Researcher: The target is the hydrogenase expression/formation protein HupD from Pseudomonadota, possibly one domain of it, and the binder is a 65-residue minibinder. These are the two starting chains.
Target sequence: MRNITILGVGNILWADEGFGVRAVETLHARYVFPENVKLVDGGTQGLALLPLVEDTDVLIILDAVDFGREPGELVLVEDDDVPQCLTAKKMSLHQTSMVDVLGLARLKDTLPLHIRLIGVQPLDLENYGGSVTAPVRAQIDAAIAEAISYLSRFGVVPRLRTTRDAAASLGPDSVALENYEAGSFA
Starting binder sequence: MREELRRALRRLKEKVKNDPSKEKARKALEKVERYIDEGLAEEFERKYGIGPGAALYLYERVLSN

Predicted structure:
């Protein structure tokens, strides 16, 4: 059985940088996955993610990445193209730790056999205290659908969660999207 | 620069030398050593996305807890 990780990365405190974390939180809230699938709020953990990546056979990364496209546009990248894409993009500077983790894993021959980047083109990465922008937020459902579609290649079909008490949140409740946005608006 | 890289490389090799759980780390360091010895830093960076000096620096941080 393959170890599968769905990893959301980025800083929820900086507008669209929160996209990846919010997408994986939404996946976790809506679906029940088999035991071989881990959903991870990677936040800005950087090099601490290396053991997780090394223990993963199939890695799905959810992230806001500047592809030079329209805000909210999803861009799907696979396998060897993922490290290349992250290294080449201007946003690589704020995503440097993920490039480092993937490079170290490749050097150690522990890079996941299958990697999928589900990236969204951000509108705003610089509004400290802001939440995900409307065009990016509108794409969370589409990003989730792409993640679930990719999982089907590996025989994984998650089931819809039947209770909102999916209370085992991936992060503190005070920063869950709806609580964060309620606190940010006057 | 090359002398500093070789010092870092020796230090890291000692950390993983006799630890069976670190076989992949040892093999990774042998790759870095080969690229440094052959003067192939640009090829290393093209393949791994980071330079050999950066790889040793970051790897030392990972191994140091």
């Amino acid at each position: 059985m393959r170890n599968i990780t769905i990893l959301g990365v980025g800083n929820i405190l900086w507008a669209d940088e929160g996209f990846g974390v919010r997408a994986v939180e939404t996946l976790h809230a809506r679906y029940v996955f088999p035991e071989n699938v881990k959903l991870v709020d990677g936040g800005t953990q950087g090099l601490a993610l290396l053991p997780l990546v090394e223990d993963t056979d199939v890695l799905i990364i959810l992230d806001a990445v500047d592809f030079g496209r329209e805000p909210g546009e999803l861009v799907l990248v696979e396998d060897d193209d993922v490290p290349q894409c992250l290294t080449a993009k201007k946003m690589s500077l704020h995503q440097t730790s993920m490039v480092d983790v993937l490079g170290l894993a490749r050097l150690k021959d522990t890079l996941p056999l299958h990697i999928r980047l589900i990236g969204v083109q951000p509108l705003d990465l610089e509004n400290y205290g802001g939440s995900v922008t409307a065009p990016v937020r509108a794409q969370i459902d589409a990003a989730i659908a792409e993640a679930i579609s990719y999982l089907s290649r590996f025989g994984v079909v998650p089931r819809l969660r039947t209770t909102r008490d999916a209370a085992a949140s991936l992060g503190p409740d005070s920063v869950a999207l709806e609580n964060y946005e309620a606190g940010s608006f006057a | 620069m090359r002398e500093e890289l070789r010092r870092a490389l020796r230090r890291l090799k000692e950390k993983v030398k006799n630890d069976p759980s670190k076989e992949k780390a040892r093999k990774a360091l042998e790759k870095v050593e080969r690229y440094i010895d052959e003067g192939l830093a640009e090829e290393f960076e093209r393949k791994y996305g980071i330079g050999p000096g950066a790889a040793l620096y970051l790897y030392e941080r990972v191994l140091s807890n």
How does the starting design sit?

Modeller: It lies mainly against a target helix that includes Asp100, Leu104, Arg106, Leu107 and Lys108. From the binder's second helix, Ala28, Lys31 and Val32 pack around target Leu107. Lys31 also hydrogen-bonds to the backbone there and forms a salt bridge with target Asp109, while Lys24 reaches target Thr110. Phe44 and Tyr48, on the third helix, cover Leu107 too. Ile50, in the following loop, packs against Asp100 and Leu104. On the last helix, Leu58 meets target Leu47 and Asp100, Tyr59 meets Lys108, and Val62 meets Leu50. All of this is computed: structures and effects alike come from a prediction model's view of the interface, and no experiment has confirmed them.

Researcher: The first step puts arginine in place of Lys47, on the third helix. The lysine's backbone hydrogen-bonds to target Arg106. What does the edit do?

Modeller: It is predicted to bind about as well as the starting design, which remains the working design. The backbone hydrogen bond is no longer seen, and Arg47 only grazes Arg106. One long, positively charged side chain replaces another, which may be why so little changes.

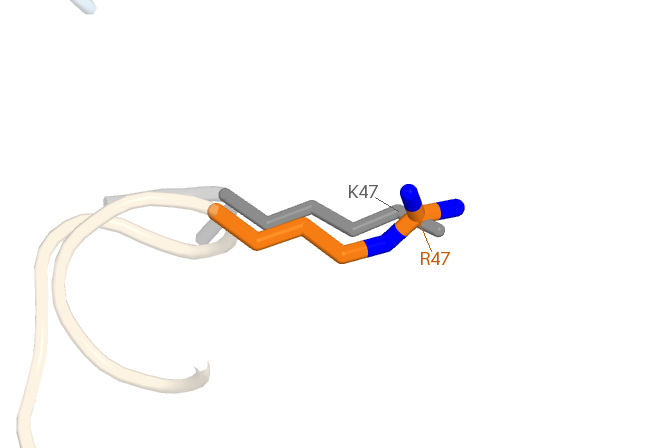
Arginine in place of Lys47, with the old side chain in gray and the new one in orange; target residues are blue in these close-ups, but none is near enough to be drawn here. Only one of the repeated predictions is pictured each time, with dashes for its possible hydrogen bonds; the text follows the consensus of the predictions, so the two can differ.

Researcher: The next step has two edits on the second helix: glutamate in place of Lys24, which packs against target Thr110, and asparagine in place of Lys31, which holds the Leu107 backbone and Asp109. How does the pair fare?

Modeller: It is predicted to bind far more weakly, so the working design stands. The model can't place the variant reliably, leaving no new contacts to interpret. Both edits remove a positive charge near the target's Asp109, a plausible cause, but the step doesn't show which one matters more.

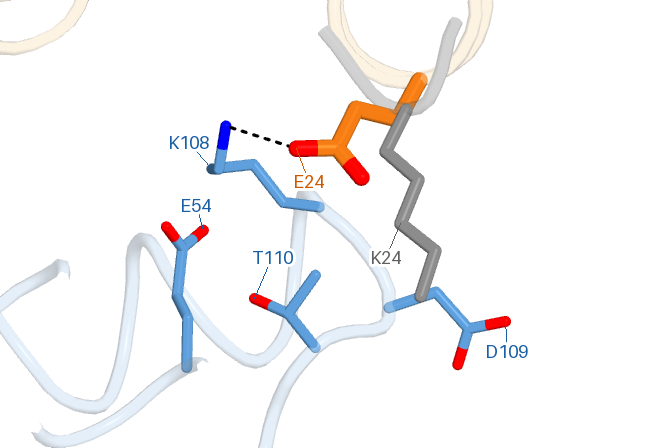
Glutamate in place of Lys24, near target residues Glu54, Lys108, Asp109 and Thr110.

Researcher: What about threonine in place of Ala55? That alanine is on the last helix and comes only lightly into contact with target Leu104 and Leu107.

Modeller: The variant is predicted to bind far worse, and the working design is kept. Its placement is too uncertain to give contacts. Threonine is larger and more polar than alanine, so it may fit poorly beside two leucines.

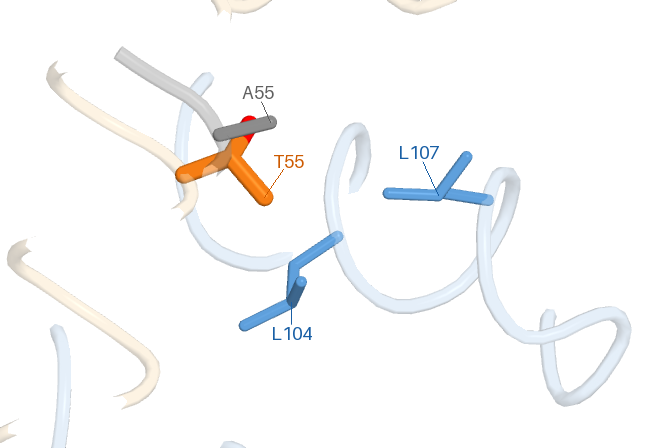
Threonine in place of Ala55, beside target Leu104 and Leu107.

Researcher: Now glutamine in place of Tyr48, the third-helix residue that packs against target Arg106 and Leu107.

Modeller: This is predicted to bind far more weakly, and the working design doesn't change. No dependable position emerges for Gln48. The likely loss is the broad aromatic ring, which a polar, non-aromatic side chain can't replace.

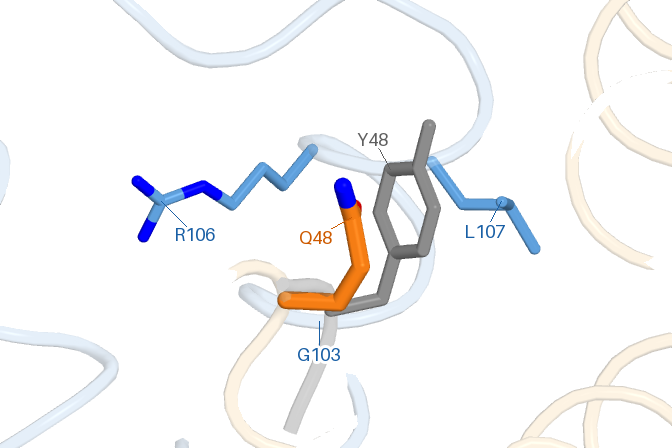
Glutamine in place of Tyr48, near target Gly103, Arg106 and Leu107.

Researcher: The neighbouring Gly49, in the loop, comes close to target Thr87 and Val99 without really packing there. What if histidine takes its place?

Modeller: It is predicted to bind better, and histidine at 49 is carried into the working design. His49 packs against target Pro83, while Ile50 loses its packing on Leu104. Glycine has no side chain to offer, so the gain may come from the new surface histidine brings.

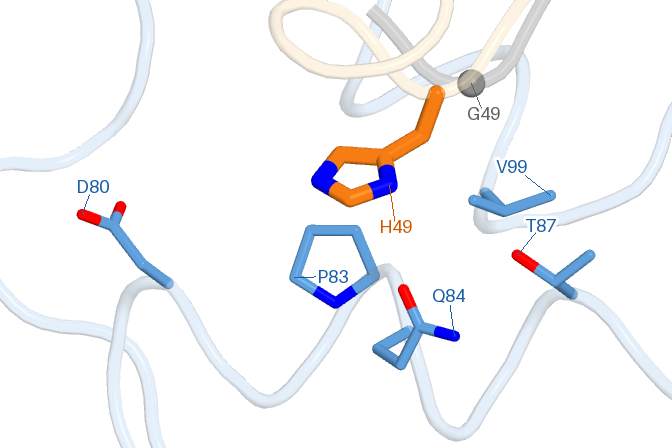
Histidine in place of Gly49, with target Asp80, Pro83, Gln84, Thr87 and Val99.

Researcher: The following step returns to Tyr48, still packed on target Arg106 and Leu107, and puts glutamate there. It also puts leucine in place of Ala55, which lightly meets Leu104 and Leu107. Do the two work together?

Modeller: Together they are predicted to bind far worse, so the working design stays as it was. Neither new residue has a trustworthy position. Losing the aromatic ring and enlarging a small residue could each contribute, and this step can't separate them.

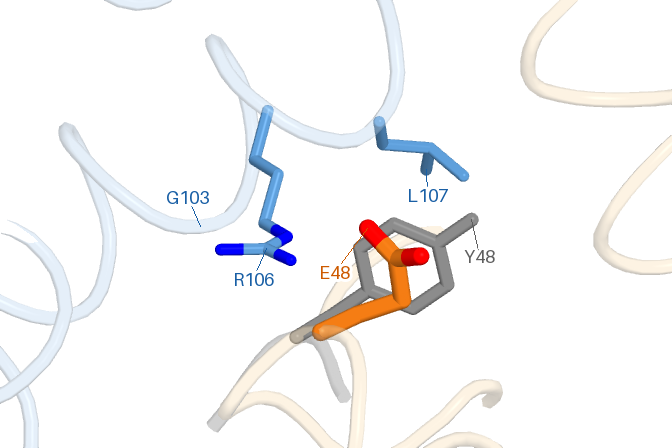
Glutamate in place of Tyr48, laid onto the earlier design's pose, near target Gly103, Arg106 and Leu107.

Researcher: Ala54, at the last helix, has no steady contact with the target. What does arginine in its place do?

Modeller: It is predicted to bind more tightly, and Arg54 joins the working design. Its side chain hydrogen-bonds to the backbone of target Leu93 and Gln95 and forms a salt bridge with Asp100. Ile50 also gains packing on Gly103. Opposite charges meeting at Asp100 probably account for part of the improvement.

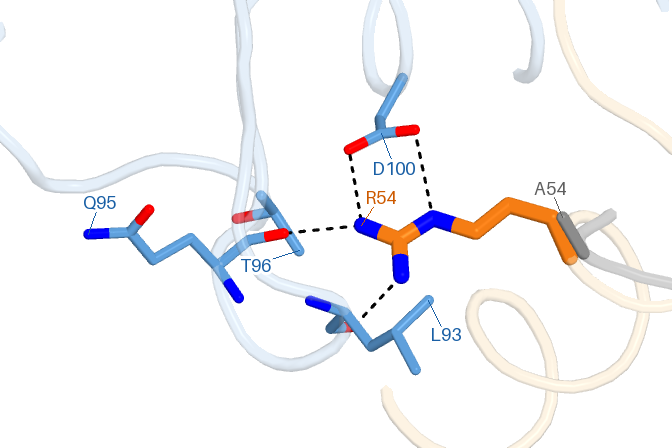
Arginine in place of Ala54, with target Leu93, Gln95, Thr96 and Asp100.

Researcher: With those changes in place, asparagine is tried in place of Tyr48, whose partners are still target Arg106 and Leu107.

Modeller: The prediction is far weaker binding, and the working design holds. This time the contacts can be read: Asn48 only skims Gly103, Arg106 and Leu107. A small polar side chain probably covers too little of the surface the tyrosine packed against.

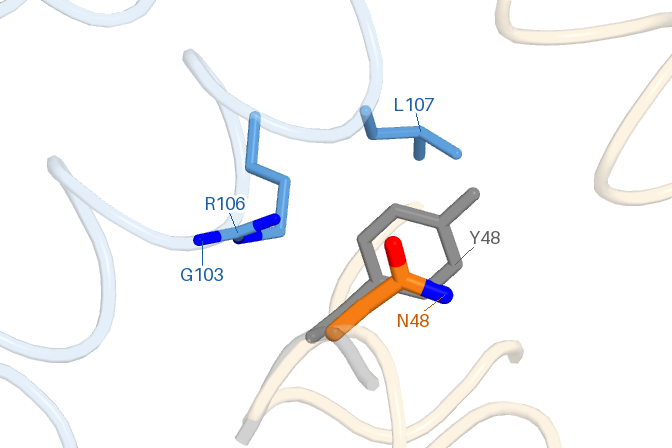
Asparagine in place of Tyr48, near target Gly103, Arg106 and Leu107.

Researcher: Another paired step puts proline in place of Lys31 and phenylalanine in place of Tyr59. The lysine has its hydrogen bond to the Leu107 backbone, its packing there and its salt bridge with Asp109. The tyrosine packs against target Leu104, Leu107 and Lys108.

Modeller: The pair is predicted to bind worse, though not drastically, and neither edit is kept. Pro31 still packs on Leu107 but loses the hydrogen bond and the salt bridge, while Phe59 keeps all of the tyrosine's packing. That points towards the lost lysine charge, without proving it, because the edits came together.

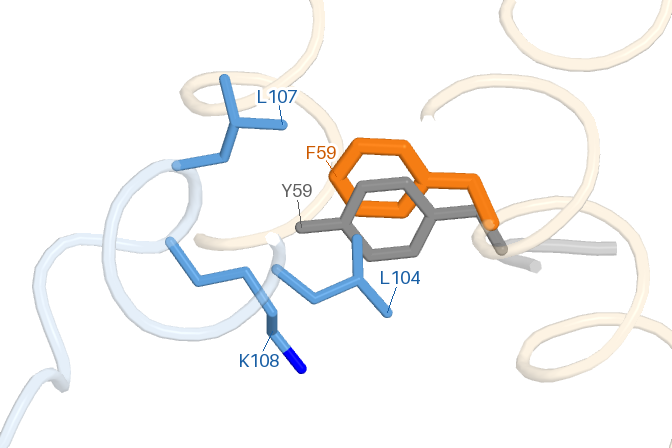
Phenylalanine in place of Tyr59, against target Leu104, Leu107 and Lys108.

Researcher: Next, leucine replaces both Ala25 and Val62. Ala25, on the second helix, just reaches target Lys108. Val62, on the last helix, packs on Leu47 and Leu50.

Modeller: This pair is predicted to bind far better, and both leucines enter the working design. The contacts don't explain such a large effect. Leu25 touches Lys108 as lightly as alanine did, and Leu62 packs on Leu47 but no longer on Leu50. Arg54 adds packing on Asp100. Neither leucine can be credited on its own.

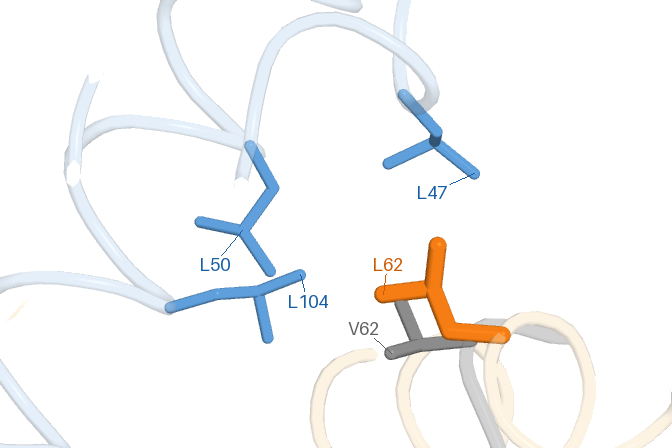
Leucine in place of Val62, near target Leu47, Leu50 and Leu104.

Researcher: Could a greasy residue serve at 48? This step has isoleucine in place of Tyr48, which packs on target Arg106 and Leu107, along with proline in place of Arg61, which barely meets Leu47.

Modeller: The combination is predicted to bind far more weakly, so the working design is unchanged. The model finds no reliable placement for it. Isoleucine lacks the aromatic ring, and proline tends to disrupt a helix, so either edit could be responsible.

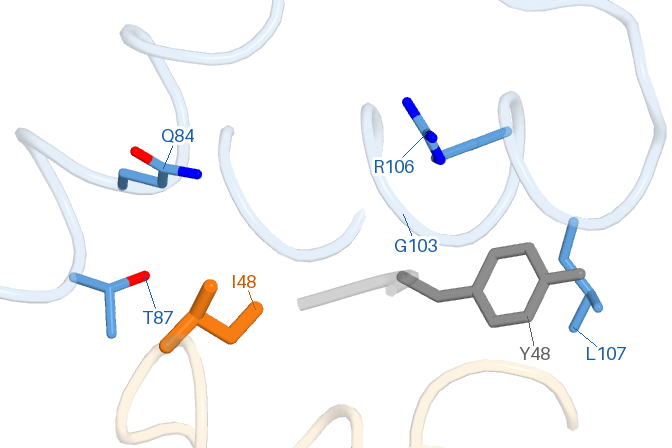
Isoleucine in place of Tyr48, laid onto the earlier design's pose, with target Gln84, Thr87, Gly103, Arg106 and Leu107.

Researcher: Back to Lys47 and its backbone hydrogen bond to target Arg106. What if asparagine goes there?

Modeller: Predicted binding is essentially level, and the lysine stays in the working design. Asn47 only grazes Arg106, and the hydrogen bond is gone from the model. Asparagine is shorter and uncharged, which suggests that neither length nor charge counts for much here.

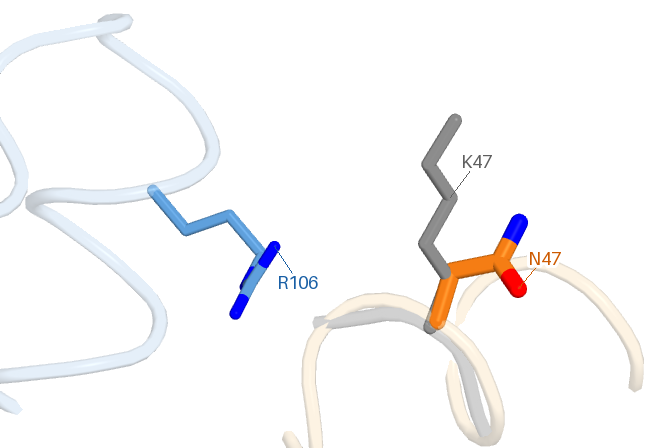
Asparagine in place of Lys47, near target Arg106.

Researcher: Ile50, in the loop, now packs on target Asp100, Gly103 and Leu104. How does leucine in its place compare?

Modeller: It is predicted to bind about the same, so the working design keeps isoleucine. Leu50 packs on Gly103 and Leu104 but not on Asp100. The two side chains are similar in size and equally greasy, which fits the small effect.

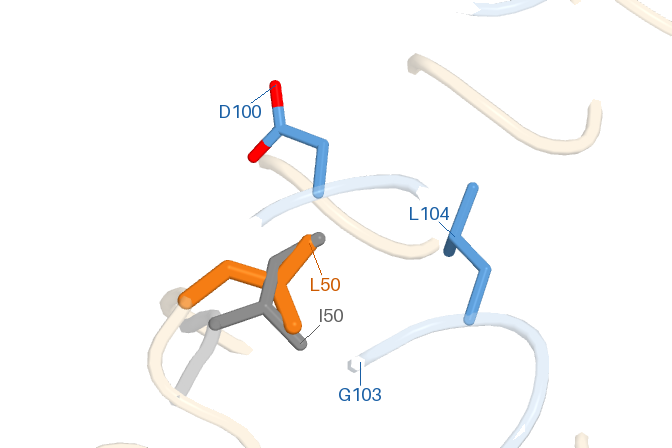
Leucine in place of Ile50, with target Asp100, Gly103 and Leu104.

Researcher: Then glutamine in place of Leu25, which lightly meets target Lys108, together with arginine in place of Tyr48, which packs on Arg106 and Leu107.

Modeller: The two together are predicted to bind far worse, and the working design remains. No confident position can be given for either residue. Arg48 would bring a positive charge close to the target's own Arg106 and remove the aromatic ring, a likely problem, but the edit at 25 may contribute as well.

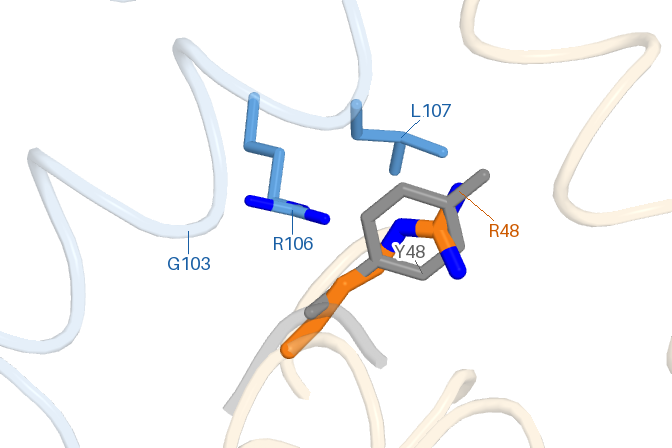
Arginine in place of Tyr48, laid onto the earlier design's pose, near target Gly103, Arg106 and Leu107.

Researcher: Arg61 on the last helix has only a faint contact with target Leu47. What does glutamate in its place do?

Modeller: Predicted binding hardly moves, and the working design keeps the arginine. Glu61 has the same faint contact with Leu47. Even a reversed charge seems to matter little here, probably because the side chain has no charged partner on the target.

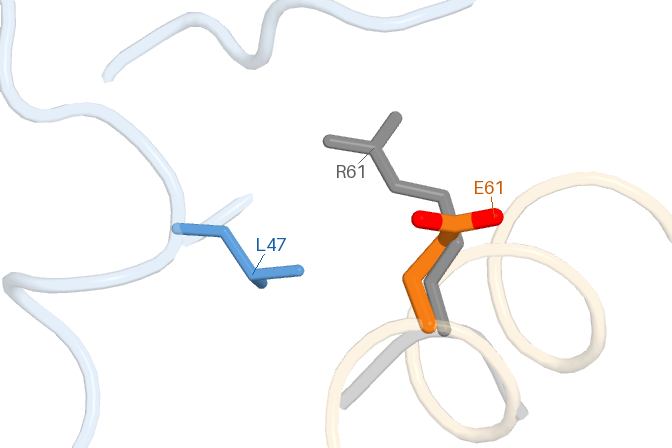
Glutamate in place of Arg61, near target Leu47.

Researcher: Now a much larger side chain at 50: tryptophan in place of Ile50, which packs on target Asp100, Gly103 and Leu104.

Modeller: It is predicted to bind far more weakly, and the working design stays put. The contacts alone don't show why, since Trp50 keeps all three and adds a hydrogen bond to Asp100. Its bulk may cost something that a contact list doesn't capture.

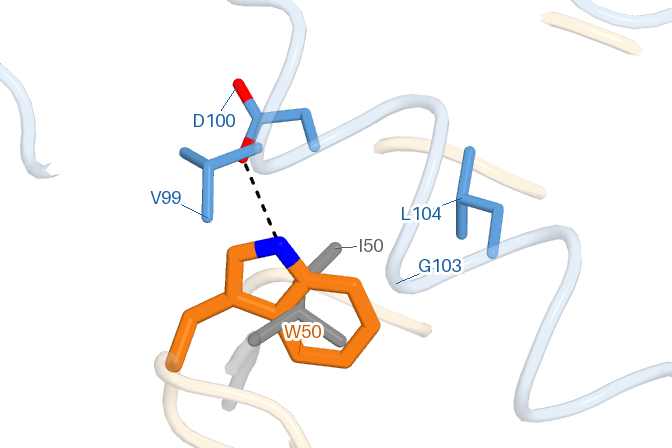
Tryptophan in place of Ile50, with target Val99, Asp100, Gly103 and Leu104.

Researcher: And threonine in place of Tyr48, with its packing on target Arg106 and Leu107?

Modeller: This too is predicted to bind worse, though less severely than the other edits at 48, and the tyrosine is retained. Thr48 still packs on Arg106 but loses Leu107, as might be expected of a smaller side chain with no ring.

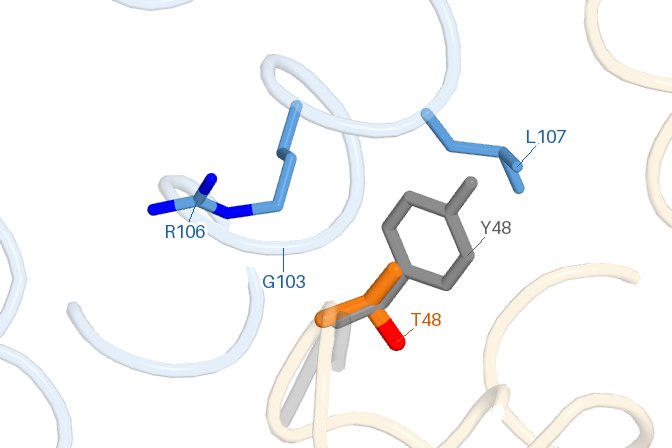
Threonine in place of Tyr48, near target Gly103, Arg106 and Leu107.

Researcher: Which design is the overall best, then?

Modeller: The working design as it now stands, with His49, Arg54, Leu25 and Leu62. It is predicted to bind far better than the starting design, and the model is confident in its interface.
Final binder sequence: MREELRRALRRLKEKVKNDPSKEKLRKALEKVERYIDEGLAEEFERKYHIGPGRALYLYERLLSN
Here His49 packs on target Pro83 and Gln84, and Arg54 keeps its salt bridge with Asp100, though its hydrogen bonds to Leu93 and Gln95 no longer appear. Tyr59 now hydrogen-bonds to the Leu104 backbone.

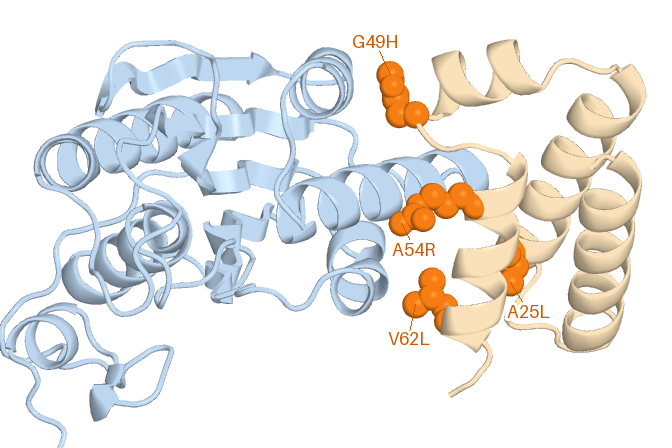
The whole final complex, with the target in pale blue, the binder in pale orange and the side chains that differ from the start as orange spheres.

Researcher: What does this target want from a binder?

Modeller: Above all, the predictions favor an aromatic residue at 48, against target Arg106 and Leu107. Glutamine, asparagine and threonine each weaken predicted binding on their own, and glutamate, isoleucine and arginine do so alongside other edits. Position 55, close to Leu104 and Leu107, favors a small side chain: threonine alone is costly, and leucine fails in a pair. At 50, a medium-sized greasy residue suits Gly103 and Leu104, while tryptophan is best avoided.

Charge seems to help where the target offers an acid. Arginine at 54 meets Asp100, and lysine at 31 meets Asp109, although both tests at 31 included a second edit. At 49, histidine's packing on Pro83 is preferred to bare glycine. Leucines at 25 and 62 are favored as a pair, with their separate shares unknown. Positions 47 and 61 tolerate the single changes tried, so they are poor places to look for large gains. Phe44, Leu58 and Val32 also line the modelled interface, but no edit tests them.